# Lecture notes: a nanobody against a DUF6968 domain-containing protein

The target is the DUF6968 domain-containing protein from Alphaproteobacteria. Nothing here has been measured: the structures and the effects on binding are both computed by a structure prediction model.

Target sequence: MDDRFVIRRTFNVDGQKVGCRFSRPKAEGQSYFCRYEIEWPEGTSSRRVGGVDEVQALLLAMQTAHTDLLIAREHDGRQVTFDNRQSLGLPVANALRDWDPDNTF

Starting nanobody, numbered sequentially along the chain: QVQLQESGGGLVQAGGSLRLSCAASGTIYDEDLLGWYRQAPGKEREFVATITGDGRTHYADSVKGRFTISRDNAKNTVYLQMNSLKPEDTAVYYCAVIKRGRFFGEYWGQGTQVTVSS

Predicted starting complex, target first:
């Protein structure tokens, strides 16, 4: 897979740096797909997220990556921060706002 | 698209129990998050419980030890067993699915009323 990763943020997970990167969205048929990867200490996860255009595909990929990080915090009990903050600065799904109460996004 | 239908709500006396069910139409994958939320009159909708595809659960502090979320993958159904009900549990309860696969999405049921009388 030859994805061009163009956007990156580094999180702290249990005292370790964990990179999260997003590809340039690419058209596939009538949809656009953005790949995101989270470089967990136990192995990199990789997922493609679709949208109706480049903007939506990127935003939804960011929202999906944010959901993964919040699940790691709430279900797996991991300490997840960005720049020493609990808010991770990514779009949050309405159903998950209780897990990111300081999100002004 | 996922369509959700809650059932099992009703009127119950304090200390009683109810079991809510949420039947999902459409495909639910292991990466999807299923949950129960509630909204009391005059309040914002709040998180109650969630379950991952592999069975890991998380609860709001106000319901820990009293409520149990579970799922039956064969029936494509999620449940909320509510024990030791209190009047402050009175609310409309909503089932929700957060799809996390190729297309991220949030899908909500229409809600079922739970009323706990003192």
């Amino acid at each position: 897979m030859d994805d061009r990763f163009v956007i990156r943020r580094t999180f702290n997970v249990d005292g370790q740096k964990v990179g999260c990167r997003f590809s340039r969205p690419k058209a596939e048929g009538q949809s656009y797909f953005c790949r995101y990867e989270i470089e967990w200490p136990e192995g990199t996860s990789s997922r493609r997220v679709g949208g109706v255009d480049e903007v939506q595909a990127l935003l939804l990929a960011m929202q999906t990556a944010h959901t993964d990080l919040l699940i790691a915090r709430e279900h797996d009990g991991r300490q997840v921060t960005f720049d020493n903050r609990q808010s991770l600065g990514l779009p949050v799904a309405n159903a998950l706002r209780d897990w990111d109460p300081d999100n002004t996004f | 698209q996922v369509q959700l239908q809650e059932s099992g709500g009703g009127l119950v006396q304090a200390g009683g129990s109810l079991r809510l069910s949420c039947a999902a139409s459409g495909t639910i994958y292991d990466e999807d998050l299923l949950g129960w939320y509630r909204q009391a009159p005059g309040k914002e909708r709040e998180f109650v419980a969630t379950i991952t595809g592999d069975g890991r659960t998380h609860y709001a502090d106000s319901v820990k030890g009293r409520f149990t979320i579970s799922r039956d993958n064969a029936k494509n159904t999620v449940y909320l067993q509510m024990n030791s009900l209190k009047p402050e549990d009175t609310a409309v309860y909503y089932c929700a699915v957060i799809k996390r696969g190729r297309f991220f999405g949030e899908y909500w049921g229409q809600g079922t009323q739970v009323t706990v009388s003192s």

## 1. Thr50Val and Arg100Gln

The reference is the starting nanobody. In its CDR2, Thr50 hydrogen-bonds to the target's His75 and packs against Trp99. In CDR3, Arg100 forms a salt bridge with the target's Asp68, lies against Thr67 and Ile71, and makes a backbone hydrogen bond to Arg47, whose like charge is close by. The first mutant carries Thr50Val and Arg100Gln.

This mutant is a poorer predicted binder, so the reference stays. The modelled pose shifts. Val50 has no steady contact with the target, and Gln100 reaches only Thr64. Elsewhere, the binder's Phe47 loses its contacts with Asp98. A likely reason is polarity and charge: valine cannot replace threonine's hydrogen bond, and neutral glutamine cannot form a salt bridge. The two effects cannot be separated here.

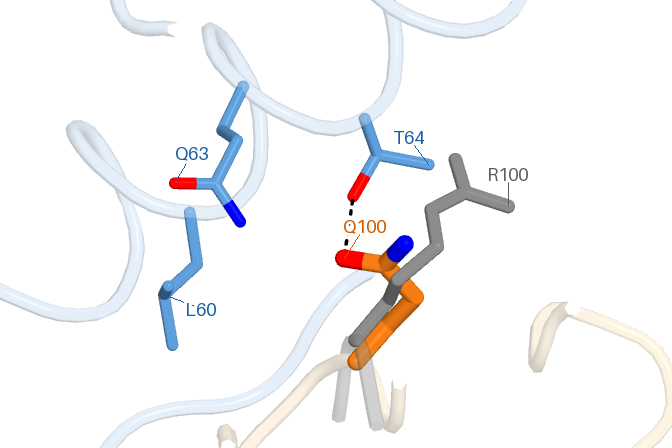
Close-up of Arg100Gln with the target's Leu60, Gln63 and Thr64, the old binder laid onto the new pose; the old side chain is gray, the new one orange and the target's residues blue. Here and below, any dashes link polar atoms that lie close in one sampled model; a bond that most other predictions lack is treated as absent in the text.

## 2. Arg100Trp and Glu106Tyr

This mutant changes Arg100 again, this time to tryptophan, together with Glu106Tyr. Glu106 sits late in CDR3, where it packs against the target's Ala93 and Asn94 and its side chain hydrogen-bonds to the backbone of Asn94 and Ala95.

Predicted binding is greatly reduced, and the reference is kept. The model does not settle on a reliable pose, so there are no new contacts to interpret. Both substitutions remove a charge, and the loss of arginine's positive charge near Asp68 probably hurts, but the pair does not show how much each change contributes.

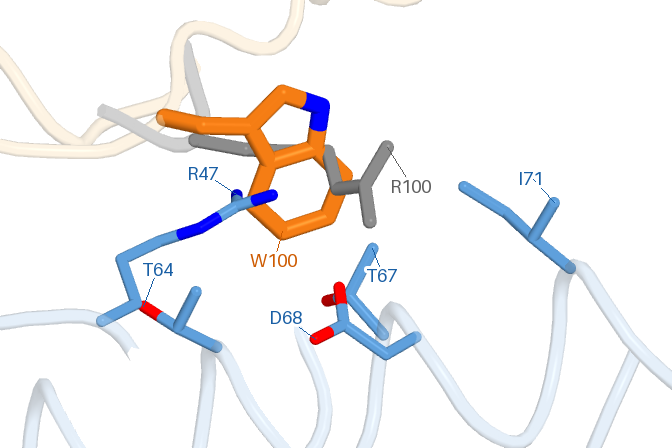
Close-up of Arg100Trp, laid onto the earlier design's pose, with the target's Arg47, Thr64, Thr67, Asp68 and Ile71.

## 3. Thr50Tyr and Glu106Val

Both positions are familiar. Thr50 hydrogen-bonds to the target's His75 and packs against Trp99, while Glu106 holds the backbone of Asn94 and Ala95. Here they become tyrosine and valine.

The mutant comes out far behind in the prediction, and the reference is unchanged. Again, no dependable pose emerges. Valine has no polar group with which to replace glutamate's hydrogen bonds, a plausible part of the problem. Tyrosine is much bulkier than threonine and may also fit badly, but the two substitutions are not tested apart.

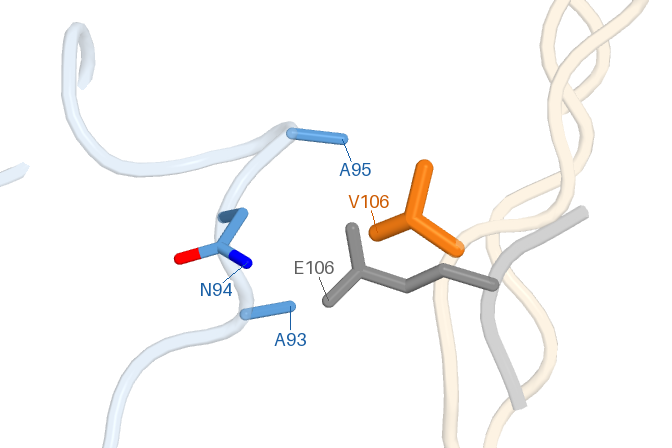
Close-up of Glu106Val, laid onto the earlier design's pose, with the target's Ala93, Asn94 and Ala95.

## 4. Leu33Thr and Arg56His

Leu33, in CDR1, packs against the target's Ile71 and Trp99, a greasy patch. Arg56, in CDR2, makes a backbone hydrogen bond to His75 and a salt bridge with Asp76. The substitutions are Leu33Thr and Arg56His.

By the model, this mutant is much less likely to bind, and the reference remains in place. The binding mode is left unresolved. Threonine is smaller and more polar than leucine, so it probably suits the Ile71 and Trp99 patch less well. Histidine may also weaken the pairing with Asp76, and this mutant alone cannot divide the blame.

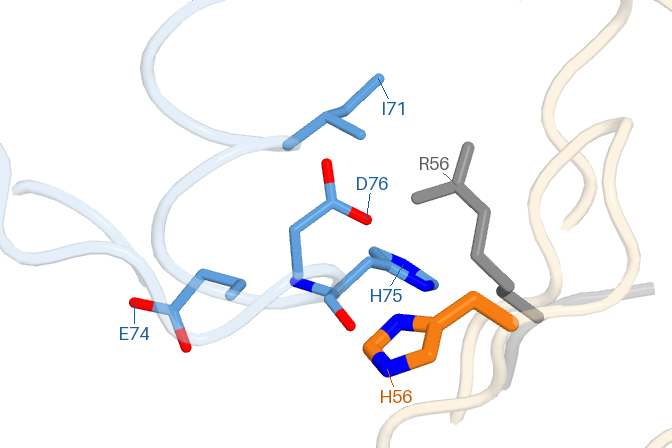
Close-up of Arg56His, laid onto the earlier design's pose, with the target's Ile71, Glu74, His75 and Asp76.

## 5. Arg102Tyr and Phe103Asp

These neighbors lie in CDR3, against a strand of the target. Arg102 packs against Phe33, sits near the like charge of Arg48, and pairs backbone to backbone with Gly50. Phe103 packs against Phe33 and Gly50. The mutant carries Arg102Tyr and Phe103Asp.

It is expected to reduce affinity, and the reference holds. Tyr102 only grazes the target's Arg48 and Gly50, and Asp103 has no steady partner. The binder's Phe104 also loses its packing against Gln63, Thr64 and Ala93, while Glu31 gains a salt bridge with Arg47. Aspartate is charged and small, so it likely makes a poor substitute for an aromatic ring beside Phe33.

## 6. Thr52Ile and Thr57Asn

Both residues belong to CDR2. Thr52 packs against the target's His75, and Thr57 makes only slight contact with the same histidine. They become isoleucine and asparagine.

This mutant is a better predicted binder and becomes the new reference, carrying both substitutions forward. Ile52 keeps its packing against His75 and adds Ile71, while Asn57 touches His75 as lightly as threonine did. The gain probably owes something to the larger, greasier side chain meeting Ile71, although Thr57Asn is never tested without it.

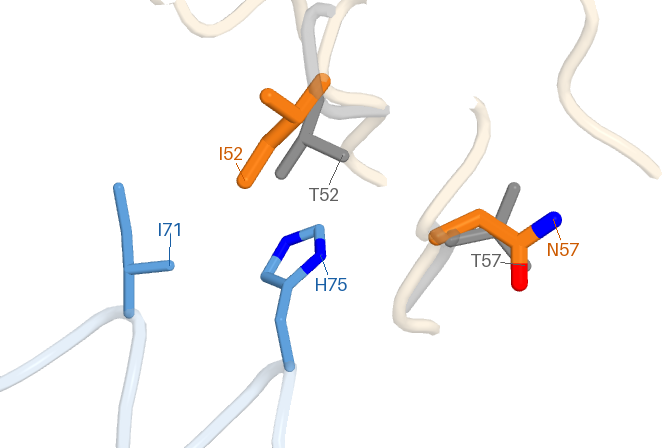
Close-up of Thr52Ile and Thr57Asn with the target's Ile71 and His75.

## 7. Phe103Asp and Phe104Trp

Phe103Asp returns, now beside Phe104Trp. In the reference, Phe103 packs against the target's Phe33 and Gly50, and Phe104 against Leu60, Gln63, Thr64 and Ala93.

Predicted binding falls sharply, so the reference does not change. Asp103 again finds no steady contact. Trp104 touches Gln56 and Leu60 but gives up Gln63, Thr64 and Ala93. Nearby, Arg102 loses both its packing against Phe33 and its backbone pairing with Gly50. Aspartate's charge is a likely handicap beside Phe33, though Phe104Trp may contribute as well.

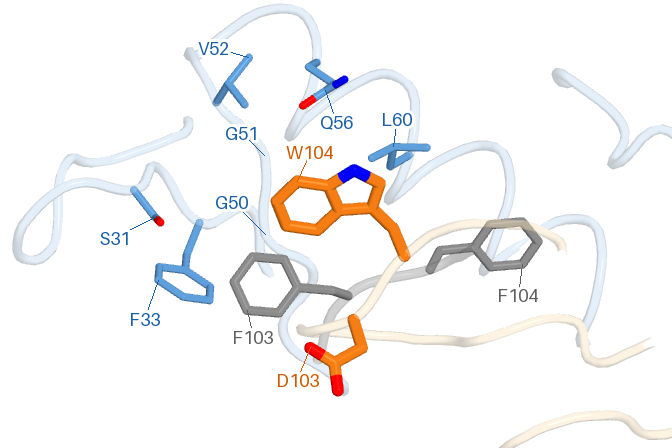
Close-up of Phe104Trp and Phe103Asp with the target's Ser31, Phe33, Gly50, Gly51, Val52, Gln56 and Leu60.

## 8. Arg56Trp and Phe103Gln

Arg56 offers the target a backbone hydrogen bond to His75 and a salt bridge with Asp76. Phe103 supplies aromatic packing against Phe33 and Gly50. This mutant replaces them with tryptophan and glutamine.

The model places it far behind the reference, which stands. It gives no trustworthy placement of the binder. Glutamine is polar and lacks an aromatic ring, so it probably serves poorly beside Phe33. Tryptophan cannot form arginine's salt bridge, but whether that matters cannot be read from this pair.

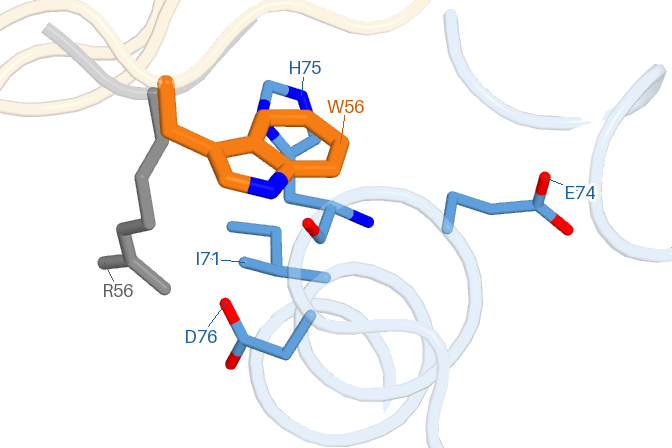
Close-up of Arg56Trp, laid onto the earlier design's pose, with the target's Ile71, Glu74, His75 and Asp76.

## 9. Glu31Ser and Leu33Phe

Both substitutions fall in CDR1. Glu31 has only a light contact with the target's Arg47. Leu33 now packs against Trp99 alone, having lost its contact with Ile71 when the reference changed.

The mutant is a much poorer predicted binder, and the reference is retained. No firm pose is available to explain why. Phenylalanine is hydrophobic, like leucine, so greasiness alone does not seem to be enough at position 33; its larger ring may not fit. Glu31 has little contact to lose, but its role is not tested separately.

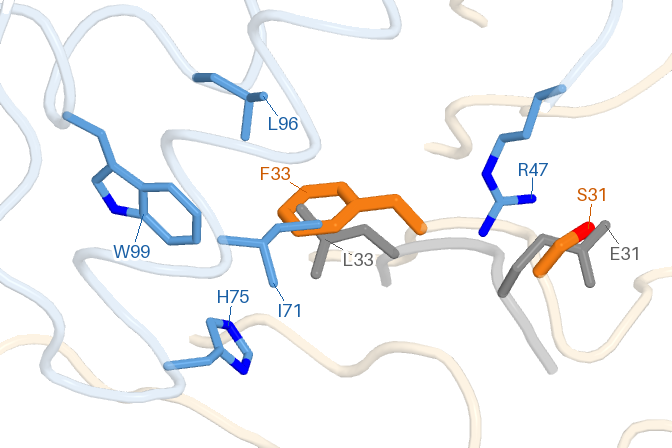
Close-up of Leu33Phe and Glu31Ser with the target's Arg47, Ile71, His75, Leu96 and Trp99.

## 10. Leu33Trp and Glu106Pro

Leu33 packs against the target's Trp99. Glu106 packs against Ala93 and Asn94, and its side chain hydrogen-bonds to the backbone of Asn94 and Ala95. The substitutions are Leu33Trp and Glu106Pro.

A large loss of affinity is expected, and the reference is not replaced. The pose is again too uncertain to read. Proline's side chain cannot make glutamate's hydrogen bonds, which is a probable cost. Tryptophan is larger still than phenylalanine and may crowd the site, but the pair leaves the two effects mixed.

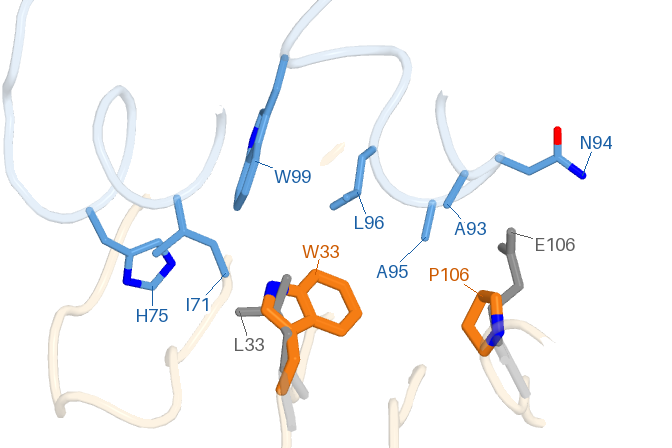
Close-up of Glu106Pro and Leu33Trp, laid onto the earlier design's pose, with the target's Ile71, His75, Ala93, Asn94, Ala95, Leu96 and Trp99.

## 11. Arg56His and Arg102Ile

Arg56His reappears, this time with Arg102Ile. Arg56 has its backbone hydrogen bond to the target's His75 and its salt bridge with Asp76. Arg102 packs against Phe33 and pairs backbone to backbone with Gly50.

This mutant comes out ahead in the prediction and becomes the reference, with His56 and Ile102 both kept. His56 retains the backbone hydrogen bond but not the salt bridge. Ile102 keeps the pairing with Gly50 and packs against both Phe33 and Arg48. An uncharged, greasy side chain probably suits Phe33 better and avoids placing a positive charge near Arg48. The result also shows that histidine at 56 can be tolerated, which casts more suspicion on Leu33Thr in the fourth mutant.

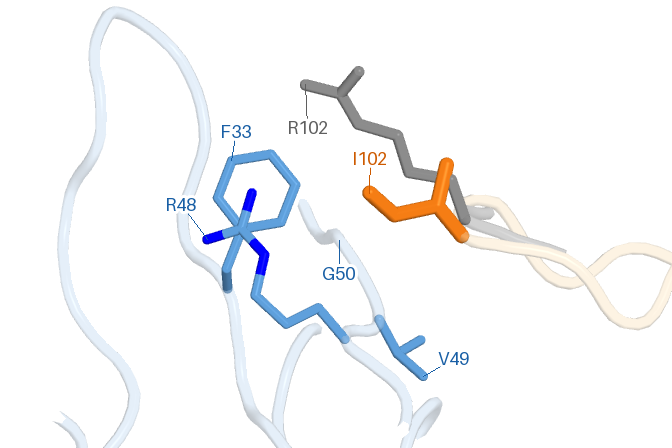
Close-up of Arg102Ile with the target's Phe33, Arg48, Val49 and Gly50.

## 12. Arg100Ser and Ile102Pro

Arg100 still holds the target's Asp68 through a salt bridge, packs against Thr67 and Ile71, and makes its backbone hydrogen bond to Arg47. Ile102 packs against Phe33 and Arg48 and pairs with the backbone of Gly50. They become serine and proline.

The mutant is far less likely to bind, by the model, and the reference survives. The predicted complex is not well defined. Serine is short and uncharged, so it cannot replace the salt bridge. Proline also limits backbone hydrogen bonding, which may matter opposite Gly50. Either change could be costly.

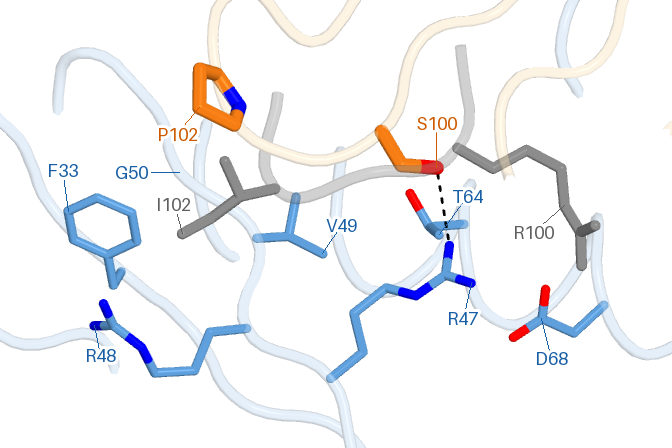
Close-up of Arg100Ser and Ile102Pro with the target's Phe33, Arg47, Arg48, Val49, Gly50, Thr64 and Asp68.

## 13. Thr50Leu and Ile102Trp

Thr50 hydrogen-bonds to the target's His75 and packs against Trp99. Ile102 rests against Phe33 and Arg48, with its backbone paired to Gly50. This mutant installs leucine and tryptophan.

Predicted binding is much reduced, and the reference carries on unchanged. There is no settled pose from which to judge the new side chains. Leucine, like valine before it, cannot hydrogen-bond to His75, a likely weakness. Tryptophan is far bulkier than isoleucine and may fit less well, but its effect is not isolated.

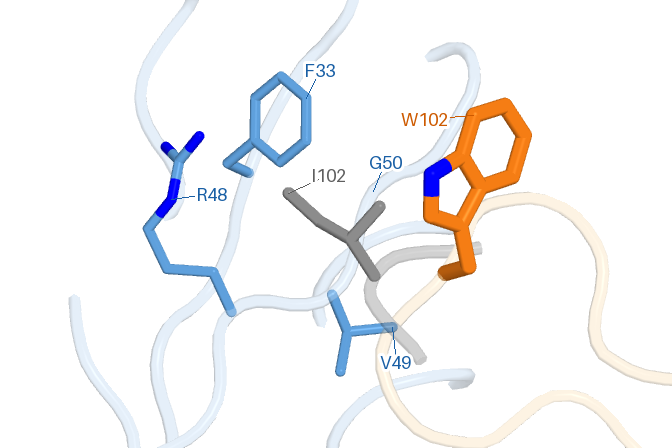
Close-up of Ile102Trp with the target's Phe33, Arg48, Val49 and Gly50.

## 14. His58Phe and Arg100Leu

His58, in CDR2, packs against the target's Glu74, His75 and Trp99 and makes side-chain hydrogen bonds to both the side chain and the backbone of Glu74. Arg100 has its salt bridge with Asp68. The substitutions are His58Phe and Arg100Leu.

The mutant is a far poorer predicted binder, so the reference stays put. This time the contacts are informative. Phe58 keeps all of histidine's packing but loses its hydrogen bonds. Leu100 keeps the backbone hydrogen bond to Arg47 and the packing against Thr67, but loses Ile71 and the salt bridge. Shape is partly preserved while polar contacts vanish, which suggests that those polar contacts matter at one or both positions.

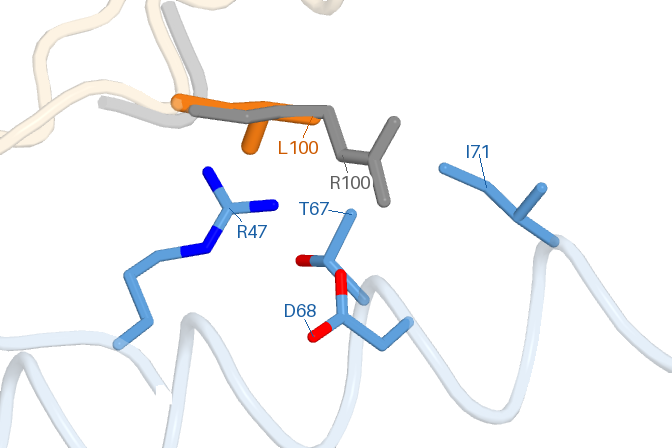
Close-up of Arg100Leu with the target's Arg47, Thr67, Asp68 and Ile71.

## 15. Leu33Arg and Ile102Phe

Leu33 packs against the target's Trp99, and Ile102 against Phe33 and Arg48 while pairing with the backbone of Gly50. Here they become arginine and phenylalanine.

The prediction puts this mutant well behind, and the reference is kept. It offers no clear view of the new contacts. Arginine brings a positive charge to a spot where leucine makes a purely greasy contact, which is probably unfavorable. Phenylalanine at 102 is hydrophobic but larger than isoleucine, and its share of the loss is unknown.

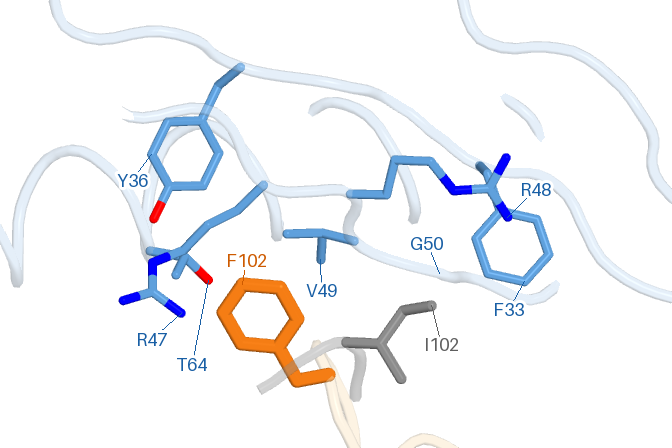
Close-up of Ile102Phe with the target's Phe33, Tyr36, Arg47, Arg48, Val49, Gly50 and Thr64.

## 16. Arg100Phe and Phe104Ser

Arg100 provides the salt bridge with the target's Asp68. Phe104 packs against Gln63, Thr64 and Ala93. The mutant carries Arg100Phe and Phe104Ser.

It is expected to reduce affinity strongly, leaving the reference as it was. The model commits to no single arrangement. Phenylalanine cannot form a salt bridge with Asp68, so it probably fails for the same reason as the other uncharged residues tried at 100. Serine also removes a large aromatic surface, and the pair alone does not show whether that matters.

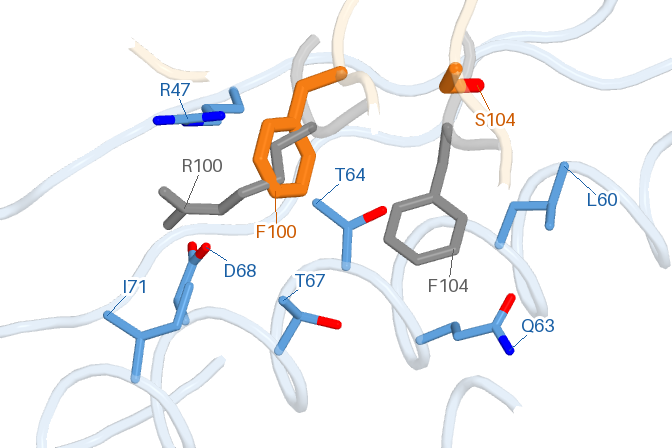
Close-up of Arg100Phe and Phe104Ser, laid onto the earlier design's pose, with the target's Arg47, Leu60, Gln63, Thr64, Thr67, Asp68 and Ile71.

## 17. His58Tyr and Gly101Pro

His58 hydrogen-bonds to the target's Glu74 and packs against Glu74, His75 and Trp99. Gly101, in CDR3, has only a faint contact with Arg47. They become tyrosine and proline.

By the model, binding is far less likely, and the reference remains. The pose is not reliable. Tyrosine is polar and aromatic yet larger than histidine, so it may not reproduce the same fit. Proline is much more rigid than glycine and could disturb the CDR3 loop. The evidence does not favor one explanation over the other.

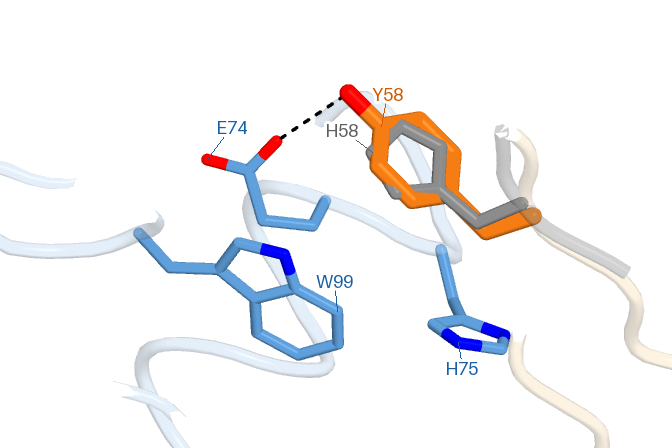
Close-up of His58Tyr with the target's Glu74, His75 and Trp99.

## 18. His56Ser and Phe103Trp

His56 contributes a backbone hydrogen bond to the target's His75. Phe103 packs against Phe33 and Gly50. This mutant has serine at 56 and tryptophan at 103.

Predicted binding is improved, and the mutant becomes the reference with both substitutions. Ser56 still hydrogen-bonds to His75, and Trp103 packs against the same two residues as phenylalanine did. A larger aromatic surface beside Phe33 is a reasonable explanation, but the listed partners hardly change, so the contacts do not really account for the gain or assign it to either substitution.

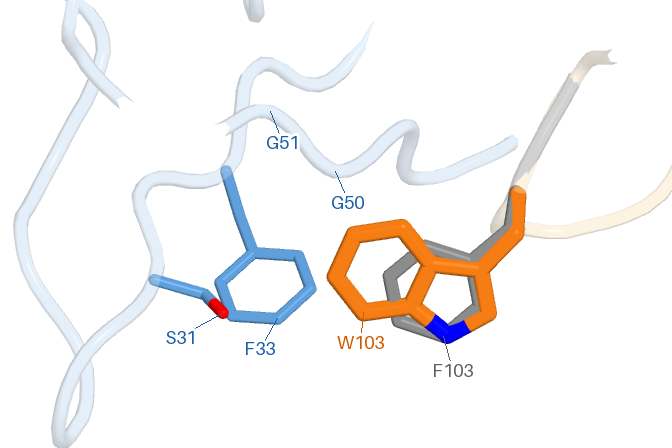
Close-up of Phe103Trp with the target's Ser31, Phe33, Gly50 and Gly51.

## 19. Asn57Leu and Phe104Ser

Asn57 makes only slight contact with the target's His75. Phe104 packs against Gln63, Thr64 and Ala93. The substitutions are Asn57Leu and, once more, Phe104Ser.

Predicted binding is essentially unchanged, so the reference is not replaced. Leu57 touches His75 no more than asparagine did. Ser104 has only light contact with Val49, Leu60 and Thr64, but Trp103 gains packing against Ser31, and Glu106 against Ala95. These gains may offset the lost aromatic packing. Since Phe104Ser is tolerated here, Arg100Phe becomes the likelier main cause of the sixteenth mutant's fall.

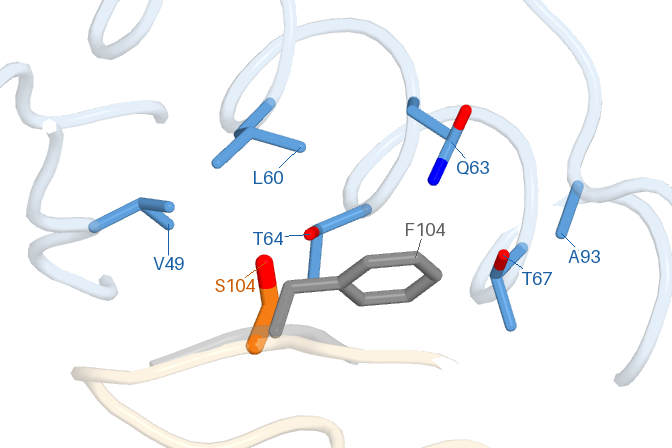
Close-up of Phe104Ser with the target's Val49, Leu60, Gln63, Thr64, Thr67 and Ala93.

## The best design

The best design overall is the eighteenth mutant, a far better predicted binder than the starting nanobody. It differs from the start by Thr52Ile, Arg56Ser, Thr57Asn, Arg102Ile and Phe103Trp, and its predicted interface is confident.

Best design: QVQLQESGGGLVQAGGSLRLSCAASGTIYDEDLLGWYRQAPGKEREFVATIIGDGSNHYADSVKGRFTISRDNAKNTVYLQMNSLKPEDTAVYYCAVIKRGIWFGEYWGQGTQVTVSS

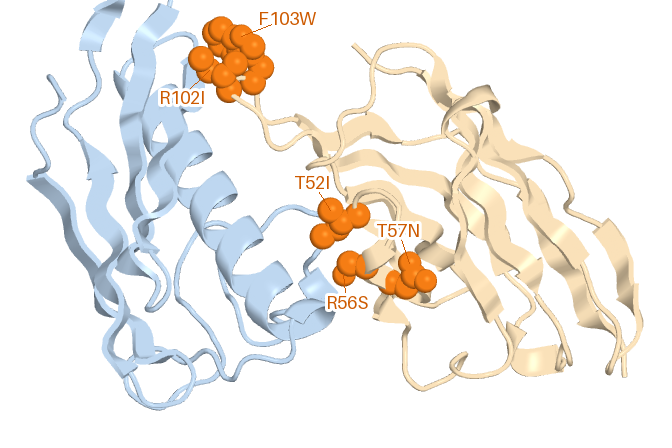
The whole final complex, with the target pale blue, the binder pale orange and the side chains that differ from the start shown as orange spheres.

## What this target wants from a binder

The predictions favor a binder that combines well-placed polar contacts with compact greasy ones. In CDR3, position 100 wants arginine, opposite the target's Asp68. Glutamine, tryptophan, serine, leucine and phenylalanine all appear in losing mutants, and none can form the salt bridge. Position 106 wants glutamate, which holds the backbone of Asn94 and Ala95; tyrosine, valine and proline all coincide with large losses. Each of these changes came with a partner, so the pattern is suggestive rather than proven.

In CDR2, the model favors keeping Thr50, which hydrogen-bonds to His75, and His58, which hydrogen-bonds to Glu74. Greasy or bulkier replacements fare badly at both. Position 52 favors isoleucine, which reaches Ile71. Position 56 is more forgiving: histidine and serine both occur in improved mutants, so the salt bridge with Asp76 seems dispensable. Position 57 has little contact and probably little influence.

In CDR1, leucine at 33 looks best against Trp99. Threonine, phenylalanine, tryptophan and arginine all accompany large losses, so both polarity and bulk are risky there.

Along the strand containing Phe33, position 102 favors isoleucine over arginine, while tyrosine, proline, tryptophan and phenylalanine all sit in losing mutants. Position 103 favors a large aromatic residue; aspartate and glutamine are best avoided. Position 104 packs well as phenylalanine, yet serine can be tolerated in the final context.